# Designing a minibinder against a VRR-NUC domain-containing protein

The binder covered a mostly helical surface next to a stretch of strand on its target, a VRR-NUC domain-containing protein from Candidatus Scalindua sp. There, nonpolar leucine and isoleucine side chains lay among charged glutamates and lysines.

Target sequence: MKVEKNKLILSEAEIQHQIMEYLALIPKVVPKFWRQNTGAMKIEDRFIKFGETGTSDILGYMNDGKILAIEVKRPGENPTPEQLKFLRGIHKANGIAIIARRIEDVNMRLKMAGYLK

The starting design was a 65-residue minibinder whose second helix made most of the contacts, with help from a strand, a loop and the third helix.

Starting sequence: MTLDEFLKSLSEKYGFPYGLSYYEIDVEKLSEEDRMKLTHYIILRIAKEDGDEELYEAVKEAMKQ

This is the structural model for those sequences.
Amino acid sequence: MKVEKNKLILSEAEIQHQIMEYLALIPKVVPKFWRQNTGAMKIEDRFIKFGETGTSDILGYMNDGKILAIEVKRPGENPTPEQLKFLRGIHKANGIAIIARRIEDVNMRLKMAGYLK
Amino acid sequence: MTLDEFLKSLSEKYGFPYGLSYYEIDVEKLSEEDRMKLTHYIILRIAKEDGDEELYEAVKEAMKQ
């Protein structure tokens, strides 16, 4: 029996929304978070760049001041090299860098890092 | 109501096959209200499985909205 592999997968935007709703419910652990926009737009004959390439989709800080960066992906998709570079930078600076495809991924990583029991 | 019971209600309301996992739901077909409820029931399950009473109560309060 052949099964279609790409059916019924949540969009990246919806996964991001679900994660942000989860974070909103744990303010004692993650006091602040926001959606980070990156890109470029043409205004007149100039390009205006927003944010740095590879910046994670969700940024914030933990209750101990460590930066939080969450890169959101659909199942089966991986961060780009630029996104991995950003996450590695967060990790090397003792921040919390997460690749998440569902709410449970964020919850697990926060438990493993000692912010949740 | 549990996440599994809510998923059953979505199958009945929208005609989805029974037994789908929450990440298999075509959320684009759901009303905005049902999308939010789905998200809340997912988080409620996590809080219950973790024994996180504070999160559990926070989700219950948010669901009154």

All structures and statements about binding here come from computation, and none from experiment. Each design was made from the best design so far and compared with it, and every swap was in the binder.

Design 1. Leu55Phe, in the third helix, ranked far lower than the starting design. The leucine had rested against target Leu25, a pairing of similar nonpolar side chains. With phenylalanine, the binder could not be placed reliably on the target. The larger, rigid ring may not have fitted the space that leucine occupied, and leucine was kept.

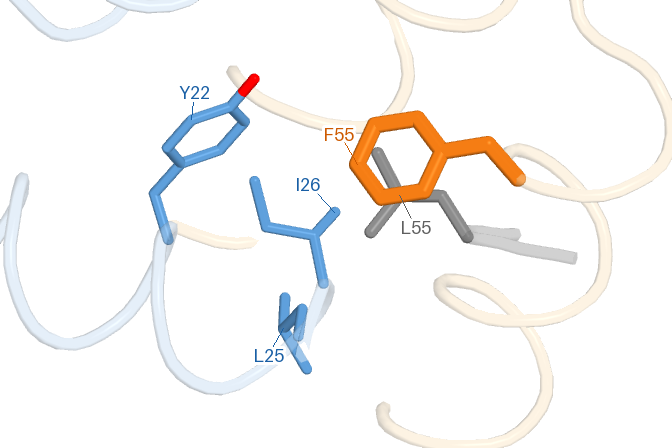
Leu55Phe is shown near target Tyr22, Leu25 and Ile26, with the old side chain gray, the new one orange and the target's residues blue. These views use one predicted model apiece and draw its polar contacts as dashes; the text follows the consensus of the predictions, so the two can differ.

Design 2. Tyr23Ala, in the binder's strand, was predicted to boost binding greatly. The tyrosine had only grazed target Leu8, Ile9, Leu10 and Arg102, and alanine made little contact itself. The gains came next door: binder Glu24 and Ile25 formed backbone hydrogen bonds with target Ile9 and Leu8, respectively, and binder Tyr22 gained a hydrogen bond to target Arg102. Removing a bulky ring probably let the strands settle together. This became the best design so far.

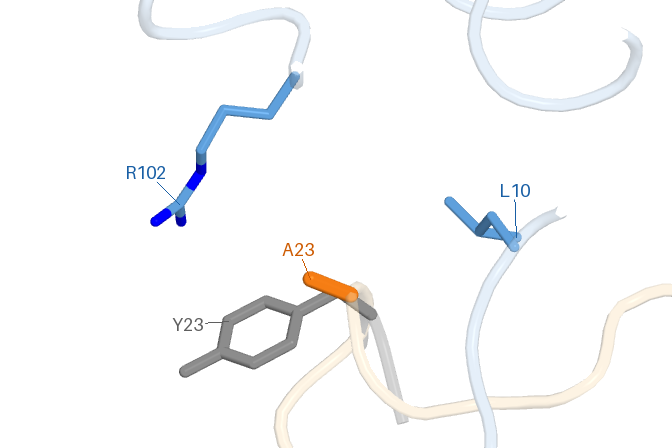
Tyr23Ala is shown beside target Leu10 and Arg102.

Design 3. Ala23Glu with Glu24Met, both in the strand, ranked worse. The new Glu23 formed a salt bridge with target Arg102, but binder Tyr22 lost its hold on that arginine. Met24 gave up the glutamate's salt bridge with target Lys7, and the backbone bonds to target Leu8 and Ile9 disappeared. The new charge pair apparently could not repay these losses, and neither swap was kept.

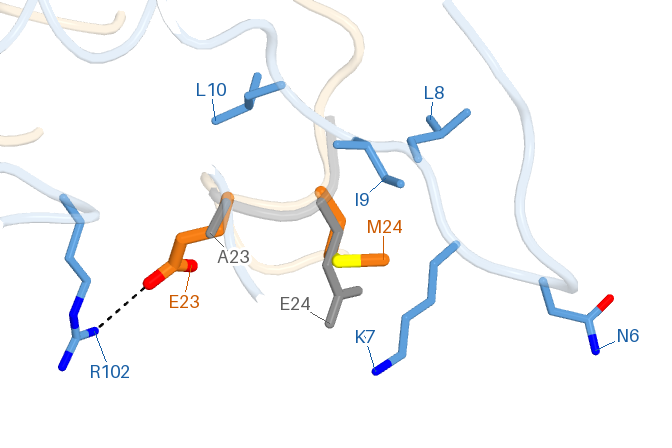
Ala23Glu and Glu24Met appear with target Asn6, Lys7, Leu8, Ile9, Leu10 and Arg102.

Design 4. Glu24Tyr in the strand and Met36Tyr in the second helix came out far behind in the prediction. Tyr24 preserved the backbone bonds to target Leu8 and Ile9 but, being uncharged, lost the salt bridge with target Lys7. Tyr36 made no lasting contact where the flexible methionine had lain against target Glu21. Either loss could have mattered.

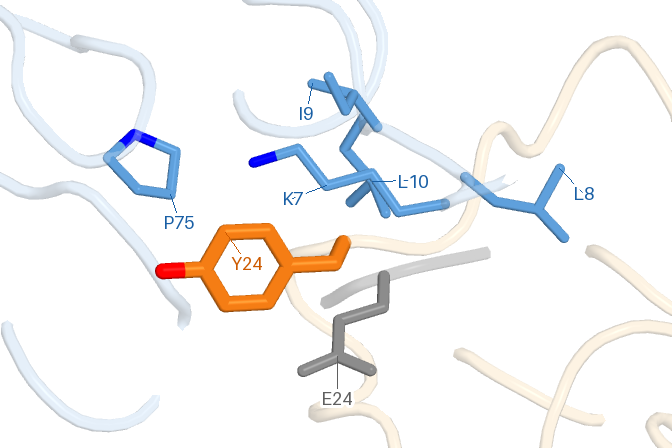
Glu24Tyr is drawn with target Lys7, Leu8, Ile9, Leu10 and Pro75.

Design 5. Asp26Met in the strand and Leu55Ile in the third helix made a far poorer predicted binder. Binder Asp26 had leaned on target Leu8, and binder Leu55 on target Leu25, but the variant had no dependable placement. Isoleucine branches closer to the backbone than leucine and may have fitted poorly, though its effect could not be separated from the methionine's.

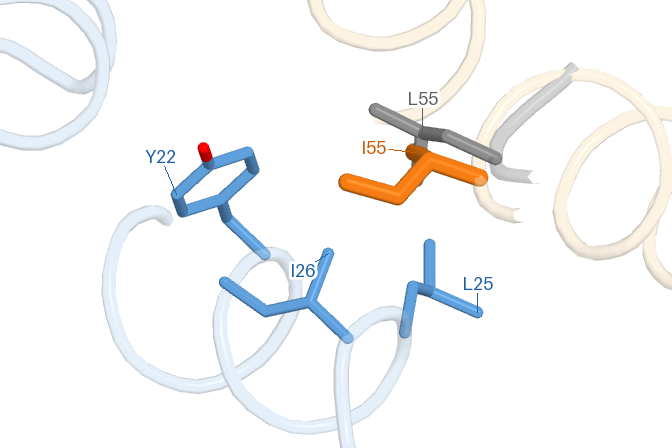
Leu55Ile is laid onto the earlier design's pose, near target Tyr22, Leu25 and Ile26.

Design 6. Asp26Asn and Glu28Gln, which turned acids in the strand and following loop into amides, ranked far worse. Binder Glu28 had sat close to the like-charged target Glu14, and glutamine removed that likely repulsion without forming a stable contact. Asn26 left target Leu8 and merely brushed Ile9. Although binder Ile43 gained contact with target Glu21, backbone bonds to target Leu8 and Ile9 were lost, suggesting that the strands had loosened.

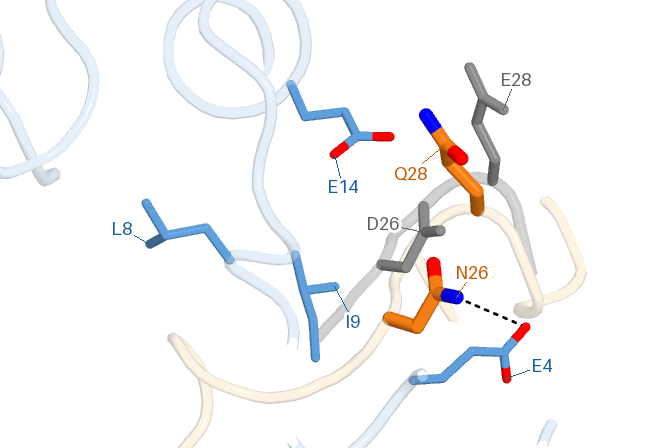
Asp26Asn and Glu28Gln are shown with target Glu4, Leu8, Ile9 and Glu14.

Design 7. Tyr22Leu in the strand and Glu54Gln in the third helix were predicted to diminish binding sharply. The tyrosine had lain against target Arg102 and Glu104 and hydrogen-bonded to them, while the glutamate had formed a salt bridge with target Lys28. Leucine's side chain cannot hydrogen-bond and glutamine has no charge, so either swap might explain why no convincing complex emerged.

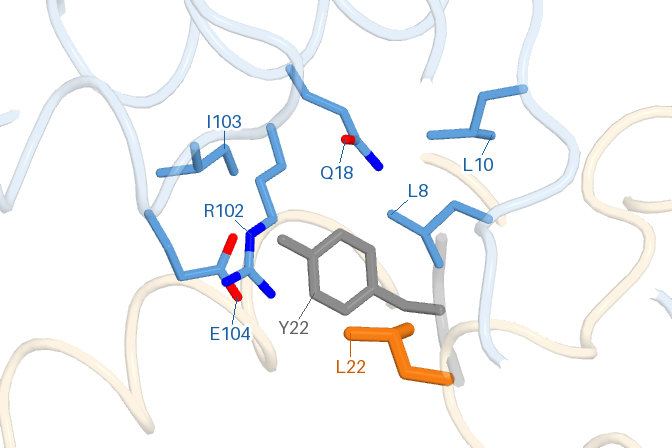
Tyr22Leu appears among target Leu8, Leu10, Gln18, Arg102, Ile103 and Glu104.

Design 8. Phe16Tyr in a loop and Ala58Leu in the third helix ranked far lower. The phenylalanine had made nonpolar contact with target Leu8, and the alanine had just reached target Leu25. The variant's position on the target was uncertain. A hydroxyl in nonpolar surroundings or crowding by the larger leucine could have been responsible.

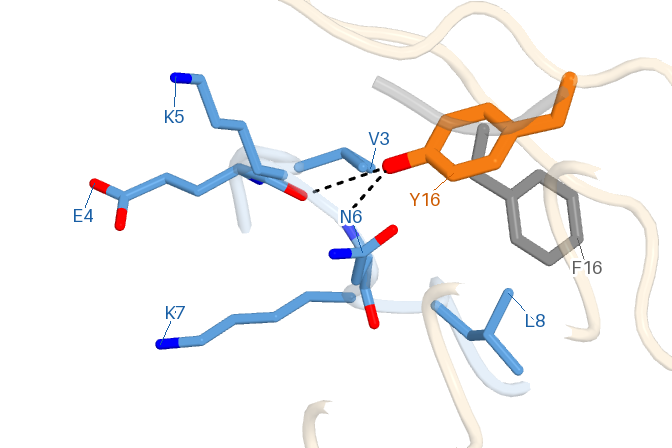
Phe16Tyr is shown along the target segment from Val3 to Leu8.

Design 9. Tyr22Phe alone was a far poorer predicted binder. This strand swap removed only a hydroxyl, yet the ring left target Arg102 and Glu104 and ended up in faint contact with target Lys5 and Asn6. Backbone bonds from binder Glu24 to target Ile9 and from binder Ile25 to target Leu8 also went. In this pose, the hydroxyl seemed to help hold the strand in place.

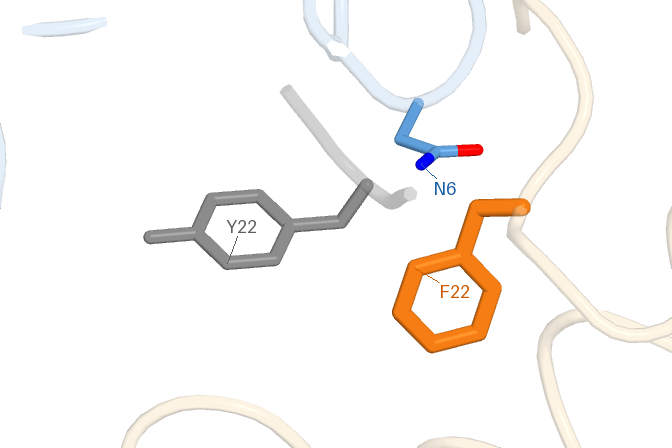
Tyr22Phe is shown near target Asn6, with the old binder laid onto the new pose.

Design 10. Tyr22Phe combined with Leu38Arg, in the second helix, came out far behind in the prediction. The leucine had only skimmed target Gln18. No trustworthy arrangement was found for the variant, so the long, charged arginine evidently did not make up for the missing hydroxyl. Whether it did harm of its own remained unclear.

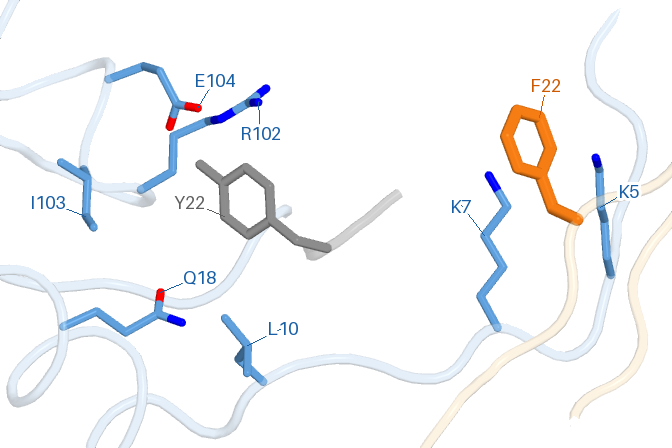
Tyr22Phe is laid onto the earlier design's pose, among target residues including Arg102, Ile103 and Glu104.

Design 11. Leu20Pro in the loop before the strand and Asp26Leu within the strand ranked higher. Both old residues had contacted target Leu8. Pro20 made no lasting contact, while Leu26 found a nonpolar partner in target Ile9. The pose shifted: binder Ala23 and Ile25 formed backbone hydrogen bonds with target Lys7, binder Leu7 met target Asn6, and binder Tyr22 lost its bonds to target Arg102 and Glu104. The new strand pairing may have outweighed that loss, but neither swap could be credited alone. Both were carried forward with Tyr23Ala in the best design so far.

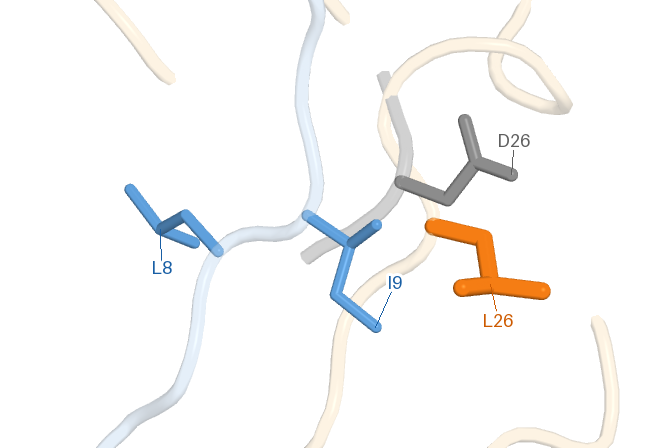
Asp26Leu is drawn beside target Leu8 and Ile9.

Design 12. Ile25Leu in the strand and Glu28Ser in the following loop ranked far worse than the best design so far. Leu25 retained the backbone bonds to target Lys7 and Ile9 and the contact with target Leu8. Ser28 gained a backbone hydrogen bond to target Glu14, and binder Tyr18 reached target Asn6, but binder Arg35 lost its salt bridge with that glutamate. These mixed changes did not clearly explain so large a drop.

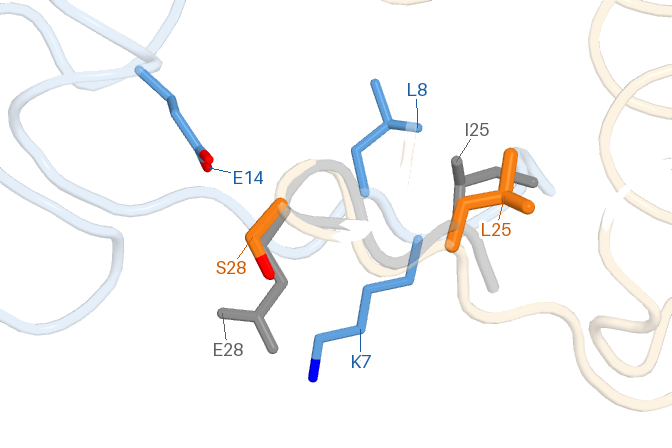
Ile25Leu and Glu28Ser appear with target Lys7, Leu8 and Glu14.

Design 13. Ala23Lys in the strand and Met36Ala in the second helix were predicted to diminish binding. Ala23 had paired its backbone with target Lys5 and Lys7, whereas Lys23 kept only the link to Lys7. Ala36 was apparently too short to reach target Glu21 as methionine had. Both sites lost contact, so the cost could not be assigned to either.

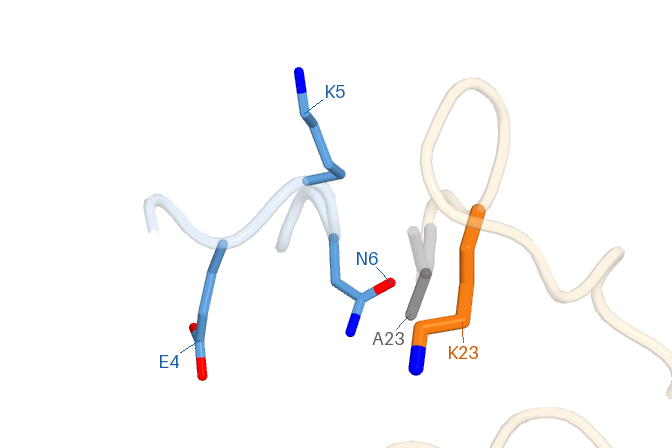
Ala23Lys is shown next to target Glu4, Lys5 and Asn6.

Design 14. Ile25Leu by itself ranked far lower, showing that this swap needed no help from Glu28Ser to cause a large drop. The backbone bonds to target Lys7 and Ile9 and the contact with target Leu8 again survived, and only the contact between binder Leu7 and target Asn6 was lost. The contacts therefore explained little. Isoleucine's branching near the backbone favors strands and may have steadied this one.

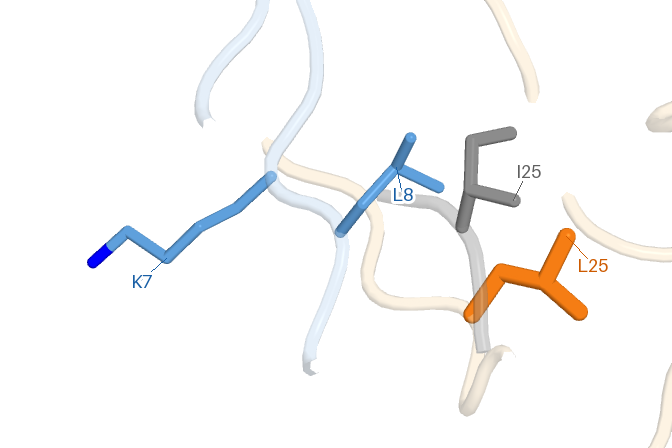
Ile25Leu is drawn with target Lys7 and Leu8.

Design 15. Arg35Lys, in the second helix, ranked about the same as the best design so far. Lysine formed a salt bridge with target Glu14, just as arginine had. A positive charge on a long, flexible side chain seemed to matter more here than the exact group carrying it. Arginine stayed in place.

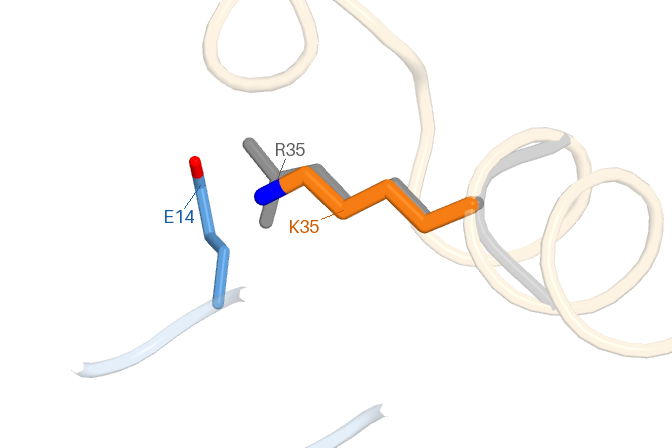
Arg35Lys is shown beside target Glu14.

Design 16. Val27Met, in the loop just after the strand, came out far behind in the prediction. Valine had nestled against target Ile9, Leu10 and Glu14 while its backbone hydrogen-bonded with Ile9. Methionine still reached Leu10 and Glu14 but lost its hold on Ile9 altogether. The longer side chain may have pushed the binder's backbone away from the target strand.

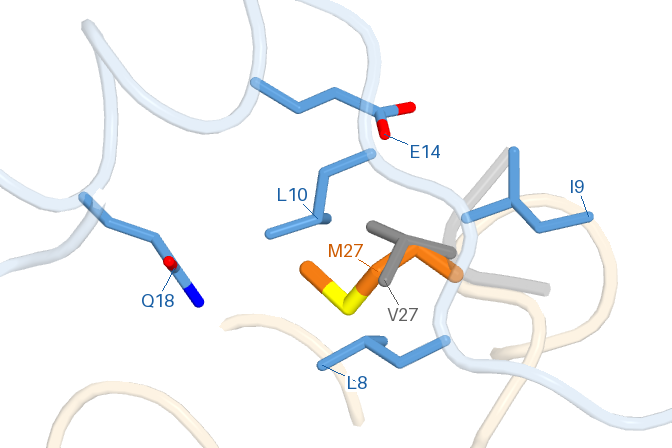
Val27Met appears among target Leu8, Ile9, Leu10, Glu14 and Gln18.

Design 17. Val27Arg made a far poorer predicted binder. Despite its opposite charge, arginine scarcely met target Glu14, and valine's contacts with target Ile9 and Leu10 vanished. Binder Tyr22 gained contact with target Leu8, but binder Ala23 and Ile25 lost their backbone bonds to target Lys7. As with methionine, a long side chain seemed ill suited to a site that held compact valine.

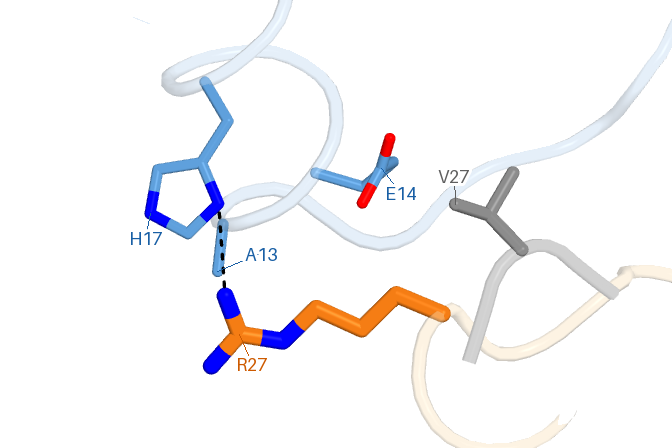
Val27Arg is shown near target Ala13, Glu14 and His17, with the old binder laid onto the new pose.

Design 18. Gly19Ala in the loop and Ala23Val in the strand ranked far worse. Position 19 had no persistent target contact before or after. Val23 kept the backbone bond to target Lys7 and lost the one to Lys5, instead touching target Asn6 and forming a backbone hydrogen bond to it. Valine's bulk may have disturbed the pairing, or the loop may have needed glycine's flexibility.

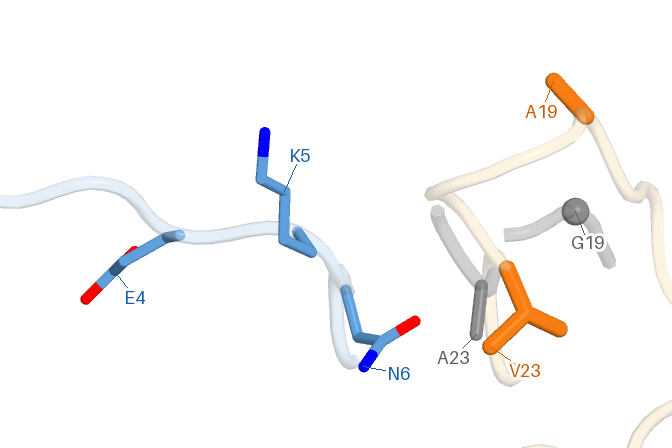
Gly19Ala and Ala23Val are drawn with target Glu4, Lys5 and Asn6.

The overall best was design 11, carrying Leu20Pro, Tyr23Ala and Asp26Leu. It ranked far better than the starting design, and its interface was predicted with confidence.

Final sequence: MTLDEFLKSLSEKYGFPYGPSYAEILVEKLSEEDRMKLTHYIILRIAKEDGDEELYEAVKEAMKQ

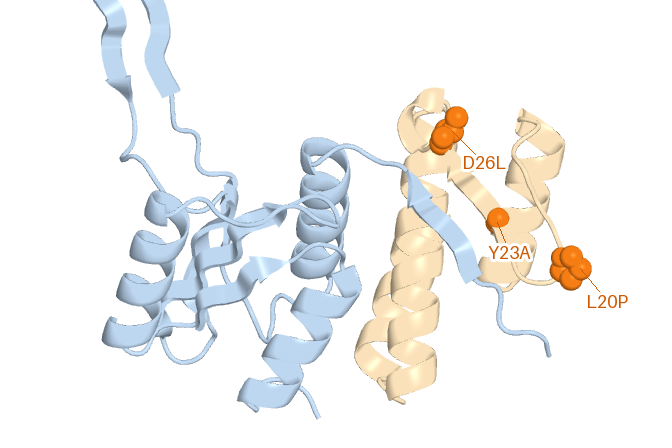
The whole final complex is shown with the target pale blue, the binder pale orange and the side chains that differ from the start as orange spheres.

Against this target, the predictions favored backbone pairing of binder Ser21, Ala23, Ile25 and Val27 with target Lys5, Lys7 and Ile9. Along that stretch they preferred small alanine at binder position 23, isoleucine at 25 against target Leu8, and compact valine at 27 against target Ile9, Leu10 and Glu14. Nonpolar leucine at 26, meeting target Ile9, was favored together with proline at 20.

The helices carried most of the remaining interface. Binder Ile42, Ile43 and Ile46, which were never varied, covered a patch including target Tyr22, Leu25 and Ile103. Binder Leu55 also met target Leu25, while binder Met36, Thr39 and His40 met target Glu21. Complementary charges lay around them: arginine or lysine at binder position 35 for target Glu14, binder Asp50 for target Lys111, and binder Glu54 for target Lys28.

The predictions disfavored a bulky ring at binder position 23 or 55, leucine at 25, and long side chains at 27. Losing the hydroxyl of binder Tyr22 was costly in the earlier pose and was not retested after the shift. Even chemically mild swaps could rank far lower, so side-chain shape appeared to matter as much as polarity or charge.